The starting design was a 125-residue nanobody that sat against an arthropod barrier-to-autointegration factor-like protein through its CDR2 and CDR3 loops. All structures and outcomes here are model predictions, and experiments might show otherwise.

Target: MSNEDDDDSVMSSTSQKHRNFASEPMGDKGVNELAGIGEVLSKRLEAKGFDKAYVVLGQFLVLKKHEELFIDWMKDICSANTKQASECYHCISDWCDEFL

Starting design: QVQLVESGGGVVQTGDSLMLSCTVSGHIDDILLMGWFRQTPRKQREFVAAIFEPVDVEIYGNSVKGRFTVSRDNAKNMVYLRMNSLKPEDTAVYFCAVLEDPRFLSVKDEGFDYWGQGTQVTVSS

Co-folded model of the target and the binder:
Amino acid sequence: MSNEDDDDSVMSSTSQKHRNFASEPMGDKGVNELAGIGEVLSKRLEAKGFDKAYVVLGQFLVLKKHEELFIDWMKDICSANTKQASECYHCISDWCDEFL
Amino acid sequence: QVQLVESGGGVVQTGDSLMLSCTVSGHIDDILLMGWFRQTPRKQREFVAAIFEPVDVEIYGNSVKGRFTVSRDNAKNMVYLRMNSLKPEDTAVYFCAVLEDPRFLSVKDEGFDYWGQGTQVTVSS
Repeated sequence: MSNEDDDDSVMSSTSQKHRNFASEPMGDKGVNELAGIGEVLSKRLEAKGFDKAYVVLGQFLVLKKHEELFIDWMKDICSANTKQASECYHCISDWCDEFL
Repeated sequence: QVQLVESGGGVVQTGDSLMLSCTVSGHIDDILLMGWFRQTPRKQREFVAAIFEPVDVEIYGNSVKGRFTVSRDNAKNMVYLRMNSLKPEDTAVYFCAVLEDPRFLSVKDEGFDYWGQGTQVTVSS
């Protein structure tokens, strides 16, 4: 629970989550391992069927990797703020650049 | 047992089009990527194109973007590669491949579980 972005998303250690996620195959990782996604957002995403990181990858690809569309989707689906959604976007984008 | 069988290879001229087919038979329950690699004599296998099956989205290698199209026919368990504007550097053995394990999700060949025997495409100048 030492997550991440409850009161201050700037203090969430997001750069370390980003590096950890983007440096290896996605595997069966939970959505909470994506940068910008803490426990609150992960529970909301899970409730909508987005429990694994690769399901969020699917949505990213459907949106054709467009940052603005992905940010808007995150705001709509799980009430992410712009910073959280942008961190998640760049985390998945960097993963894709290496692995897809 | 799962089998992938490619067809449609052959000898064509620069600028021609060609369509490859791959039939998937047997039990594959949870496909993540279904697509195509190619191998030339001097290089490792190169990713060409695939469909990310959960959301039916096409992924292309940089060398073929805009020229090749991957598609599928779920009723027949087939995947296709339409190759337009062929160049001599497209000459290769083309392999159909399937990835089903999310732990290895990538377009690198190491993660793909099932492979066809390949079909030769030769593009003459």

Residues are numbered sequentially along each chain, not by an antibody scheme. In CDR2, Phe52, Val55 and Val57 covered a helical patch formed by the target's Leu57, Gly58, Leu61 and Val62. CDR3 reached from the target's Gly27 and Tyr54 to its C-terminal Trp95, Glu98, Phe99 and Leu100. Each mutant was made from, and compared with, the best design so far, called the parent.

The first mutant changed Arg103 to Gln and Lys108 to Arg, both in CDR3. Arg103 had rested on the target's Gly27, and Lys108 had formed a salt bridge with its Glu98. All told, the mutant was predicted to bind more strongly, and it became the parent. Gln103 only grazed the target's Pro25, Gly27 and Asp28, while Arg108 kept the salt bridge and also lay against Phe99. Arginine's flat guanidinium group suits an aromatic neighbour, but the gain could not be assigned to either edit alone.

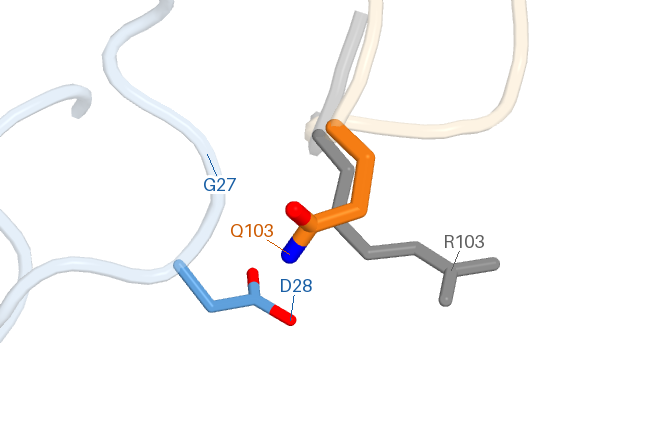
Arg103 to Gln near the target's Gly27 and Asp28, with the old side chain gray, the new one orange and target residues blue. Dashes in these pictures mark polar contacts in a single prediction; the text follows the consensus of the predictions, so the two can differ.

Next came Pro102 to Ile in CDR3. The proline had touched the target's Gly27 and Tyr54 and shared a backbone hydrogen bond with Gly27. This mutant bound more tightly than the parent in the model and replaced it. Ile102 touched the same residues without that bond, the binder's Gln103 gained a hydrogen bond to the target's Asp28, and Phe52 slipped off the target's Gly58. Isoleucine may have filled the space beside Tyr54 better while letting the loop resettle.

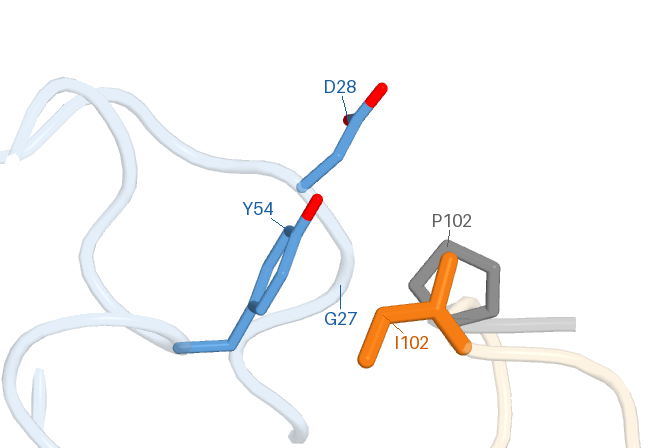
Pro102 to Ile, with the target's Gly27, Asp28 and Tyr54.

Ile59 to Tyr in CDR2 was paired with Ser106 to Tyr in CDR3. The old residues had touched the target's Leu100 and Phe99, respectively. With these edits, predicted affinity fell sharply. The model could not place the mutant reliably. Either large ring might have crowded the target's C-terminus.

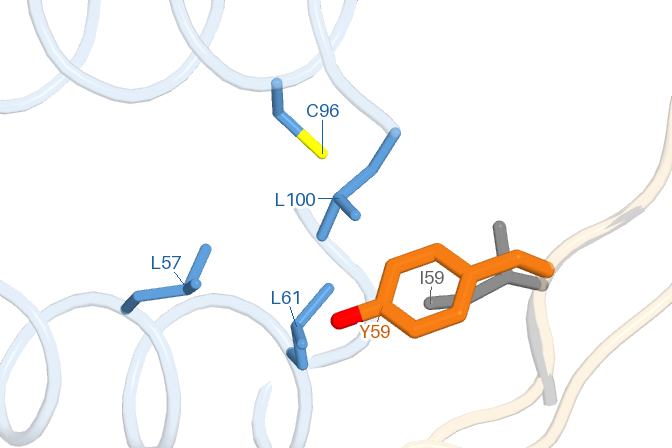
Ile59 to Tyr laid onto the parent's pose, with the target's Leu57, Leu61, Cys96 and Leu100.

Another mutant changed the binder's Pro54 to Leu, at a CDR2 position with no lasting target contact. Its modelled grip was greatly loosened. Leu54 also stayed clear of the target, and the binder's Leu105 picked up the target's Leu100, but Val55 left Gly58, Ile102 left Gly27, and Gln103 lost its bond to Asp28. Proline restricts the backbone, so it probably helped hold CDR2 in a shape on which the wider interface depended.

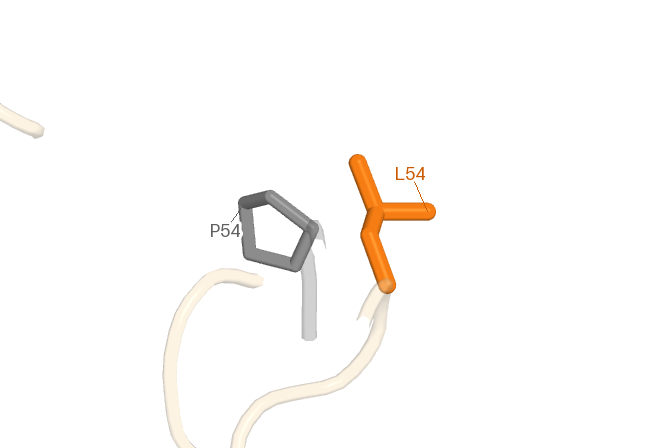
Pro54 to Leu, with no target residue near enough to be drawn.

Phe52 to Tyr was then combined with Ser106 to Val. Phe52 had lain on the target's Leu61, and Ser106 on its Phe99. The forecast was for much weaker binding, and no dependable pose emerged. One edit added a hydroxyl at a nonpolar patch and the other replaced a hydroxyl with branched bulk, so either could have been responsible.

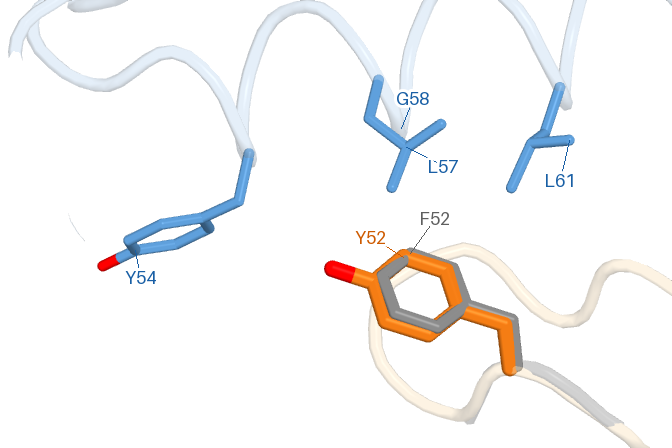
Phe52 to Tyr laid onto the parent's pose, with the target's Tyr54, Leu57, Gly58 and Leu61.

The edit Ile102 to Met altered the side chain resting on the target's Gly27 and Tyr54. On balance, the mutant was predicted to bind far more weakly. Methionine reached both residues, but Gln103 lost its bond to the target's Asp28. A flexible, unbranched chain may have braced the loop less well than isoleucine.

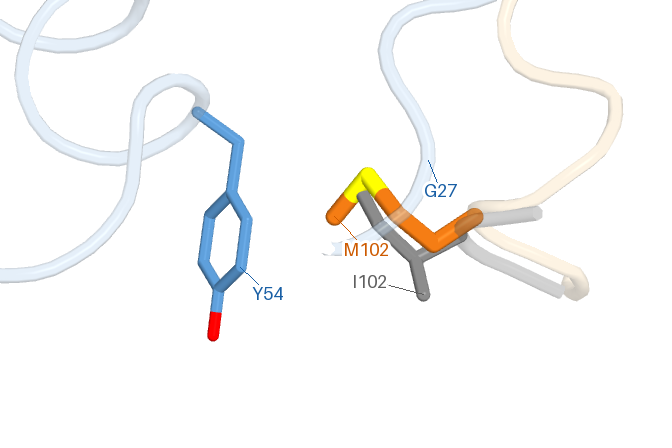
Ile102 to Met, with the target's Gly27 and Tyr54.

Arg108 to Pro replaced the residue that paired with the target's Glu98 and leaned on Phe99. This mutant was computed to bind much less tightly than the parent, and its position on the target was uncertain. Proline cannot form a salt bridge, and its ring may also have distorted CDR3.

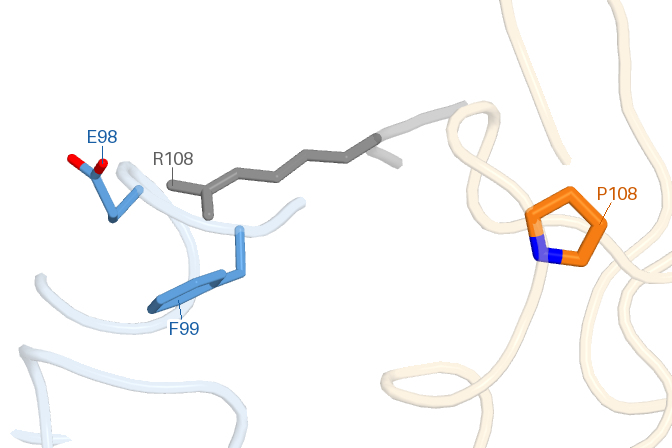
Arg108 to Pro laid onto the parent's pose, with the target's Glu98 and Phe99.

Leu105 to Asp was tried with Arg108 to Lys. Leu105 had packed against the target's Trp95, and Arg108 against Glu98 and Phe99. Given both edits, affinity was expected to drop steeply. No convincing complex formed. Lysine had supported the salt bridge in the starting design, so a carboxylate against tryptophan was the likelier cause, although it was not tested alone.

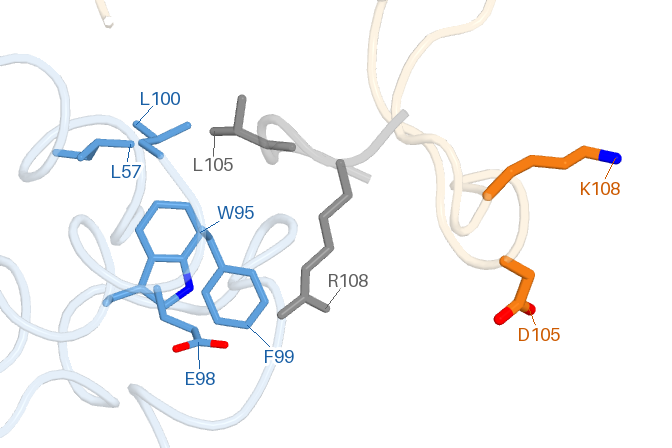
Leu105 to Asp and Arg108 to Lys laid onto the parent's pose, with the target's Leu57, Trp95, Glu98, Phe99 and Leu100.

The binder was next altered by Ile102 to Ala, at the contact with the target's Gly27 and Tyr54. Its predicted hold was far looser, with no settled pose. A lone methyl group probably left too little surface against the tyrosine.

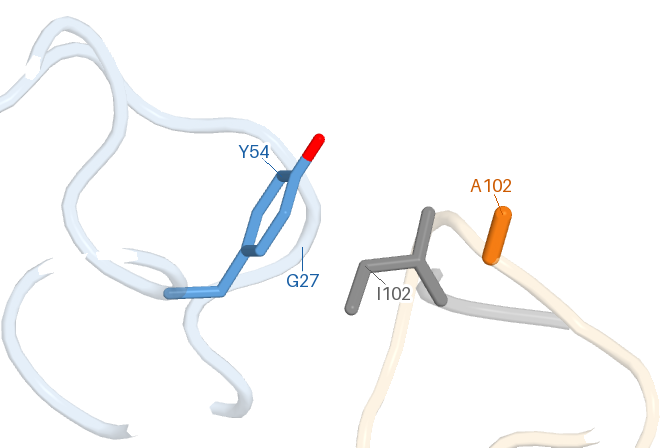
Ile102 to Ala laid onto the parent's pose, with the target's Gly27 and Tyr54.

Ile102 to Val shortened the same side chain, facing the target's Gly27 and Tyr54, by one carbon. The model suggested that this greatly weakened binding, and it found no reliable placement. Isoleucine's extra reach may have mattered. Size was not the whole explanation, however, since the similarly small but rigid proline had supported a pose.

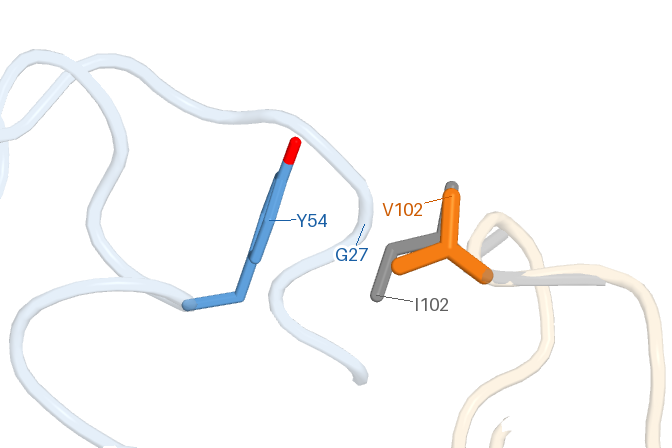
Ile102 to Val laid onto the parent's pose, with the target's Gly27 and Tyr54.

Ser106 to Asp changed the small residue beside the target's Phe99. Overall, the mutant was predicted to bind far more weakly, and its pose was unresolved. Aspartate is larger than serine, and its charge may have been unwelcome beside an aromatic ring and near the target's acidic C-terminus.

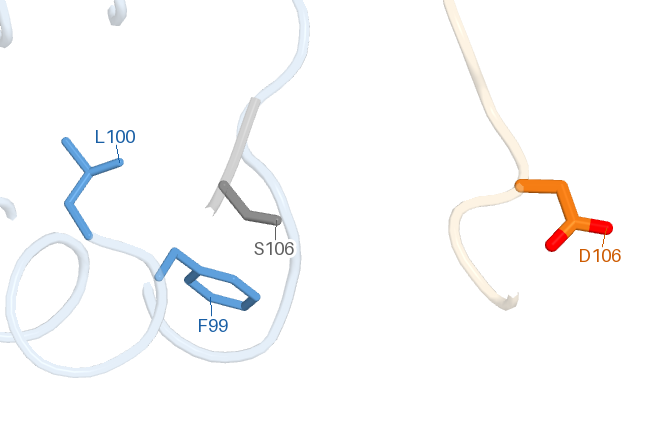
Ser106 to Asp laid onto the parent's pose, with the target's Phe99 and Leu100.

Phe52 to Tyr was then made alone, on the ring that touched the target's Leu61. In the model, this mutant bound much less tightly than the parent. Tyr52 hydrogen-bonded to the backbone of the target's Tyr54 and touched Gly58, but it left Leu61, and Gln103 lost its bond to Asp28. Satisfying the hydroxyl apparently pulled the ring from its nonpolar partner, at a cost the new bond did not repay.

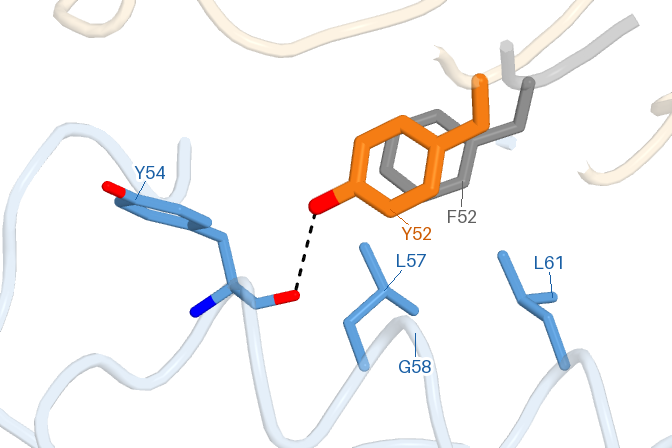
Phe52 to Tyr, with the target's Tyr54, Leu57, Gly58 and Leu61.

Ser106 to Thr added a methyl group to the residue touching the target's Phe99. With this edit, computed affinity decreased greatly, and the binder could not be placed with confidence. Because the hydroxyl was retained, the result suggested little room for anything larger than serine, consistent with the other edits here.

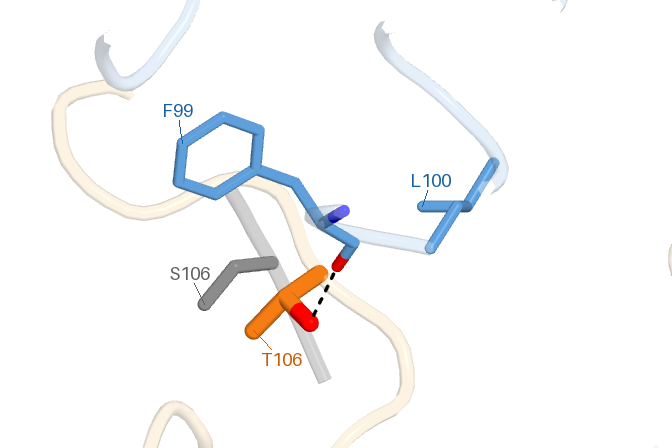
Ser106 to Thr, with the target's Phe99 and Leu100.

Another mutant changed Arg108 to Thr, at the contact with the target's Glu98 and Phe99. Its modelled grip was much loosened, and no clear pose remained. Threonine is short and neutral, so this result and the proline result both pointed to a need for a long, positive side chain.

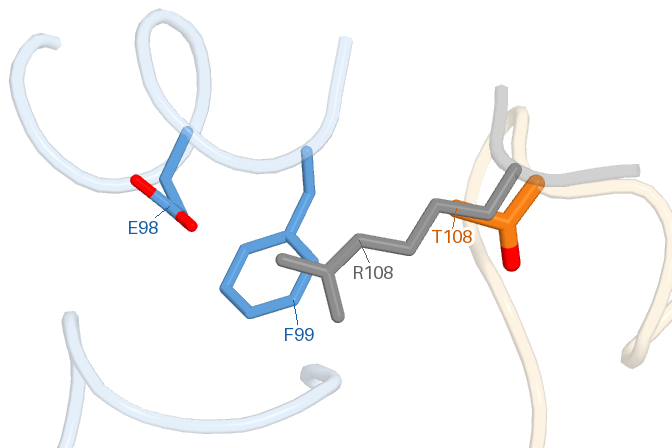
Arg108 to Thr, with the target's Glu98 and Phe99.

Ile102 to Thr put a polar group where isoleucine had met the target's Gly27 and Tyr54. The expectation from the model was far weaker binding, without a trustworthy pose. Threonine resembles valine in shape and probably shared its lack of reach, while offering even less nonpolar surface.

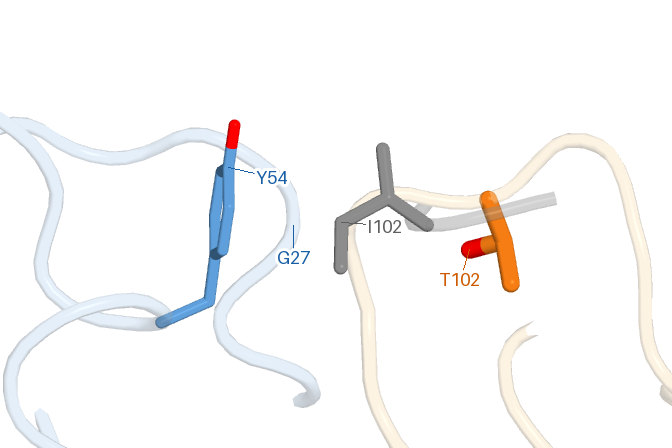
Ile102 to Thr laid onto the parent's pose, with the target's Gly27 and Tyr54.

Leu105 to Ile was combined with Ser106 to Thr, at the contacts with the target's Trp95 and Phe99. Taken together, the edits were predicted to weaken binding greatly, and the pose was again uncertain. Ser106 to Thr had done as much alone, so the effect of isoleucine remained unknown.

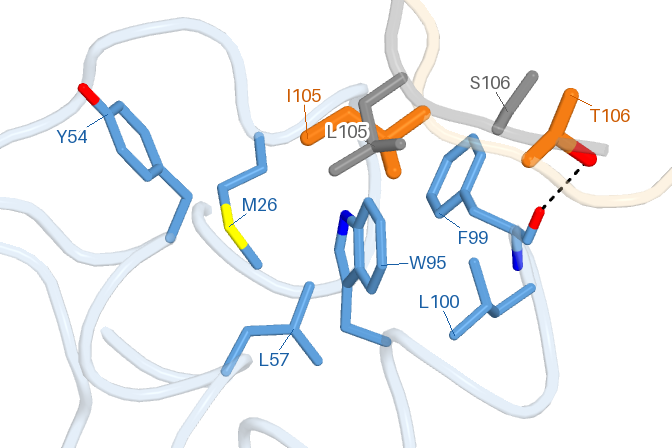
Leu105 to Ile and Ser106 to Thr, with the target's Met26, Tyr54, Leu57, Trp95, Phe99 and Leu100.

Val107 to Thr changed a CDR3 residue that touched the target's Leu100 and shared a backbone hydrogen bond with Phe99. This mutant was predicted to bind more tightly than the parent and took its place. Thr107 kept those contacts and added a hydrogen bond to the backbone of Phe99. Threonine probably preserved valine's fit while bringing a hydroxyl within reach of a polar partner.

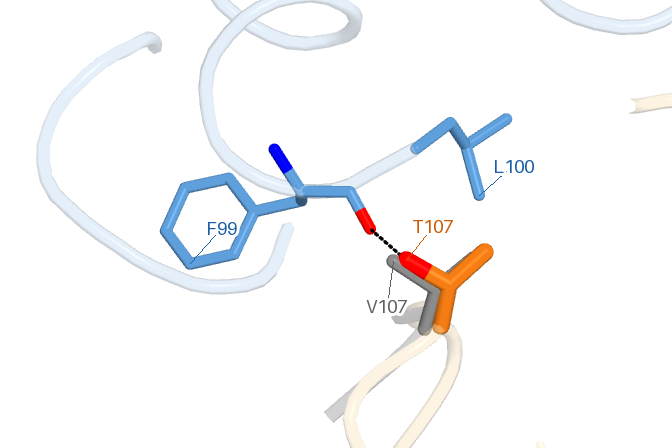
Val107 to Thr, with the target's Phe99 and Leu100.

That mutant was the best design overall, carrying Pro102 to Ile, Arg103 to Gln, Val107 to Thr and Lys108 to Arg. It was predicted to bind far better than the starting design, although confidence in its interface was only moderate.

Final design: QVQLVESGGGVVQTGDSLMLSCTVSGHIDDILLMGWFRQTPRKQREFVAAIFEPVDVEIYGNSVKGRFTVSRDNAKNMVYLRMNSLKPEDTAVYFCAVLEDIQFLSTRDEGFDYWGQGTQVTVSS

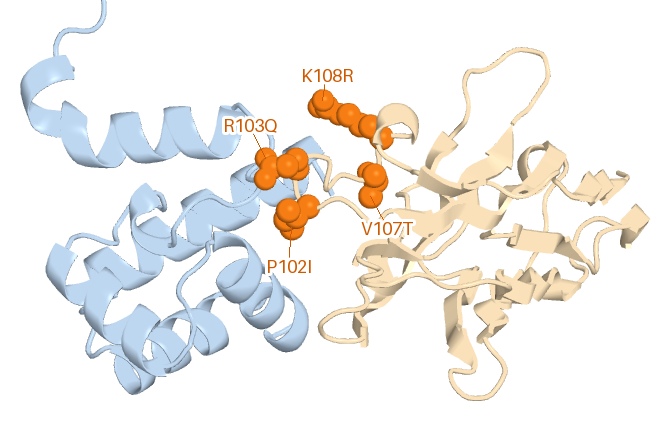
The final complex, with the target pale blue, the binder pale orange and the side chains that differ from the start as orange spheres.

For this target, the predictions favored a nonpolar CDR2 face, with the binder's Phe52, Val55 and Val57 covering the helix around Gly58, Leu61 and Val62, Ile59 meeting Leu100, and Pro54 probably holding the loop's shape. In CDR3, they favored isoleucine at 102 against the target's Gly27 and Tyr54, a nonpolar leucine at 105 against Trp95, and a small serine at 106 beside Phe99. They also favored threonine at 107 to bond with the Phe99 backbone, and a long, positive arginine at 108 to pair with Glu98. They disfavored a hydroxyl on the ring at 52, replacing the proline at 54, shorter or more flexible substitutes for isoleucine at 102, added bulk or negative charge at 106, and loss of the positive charge at 108.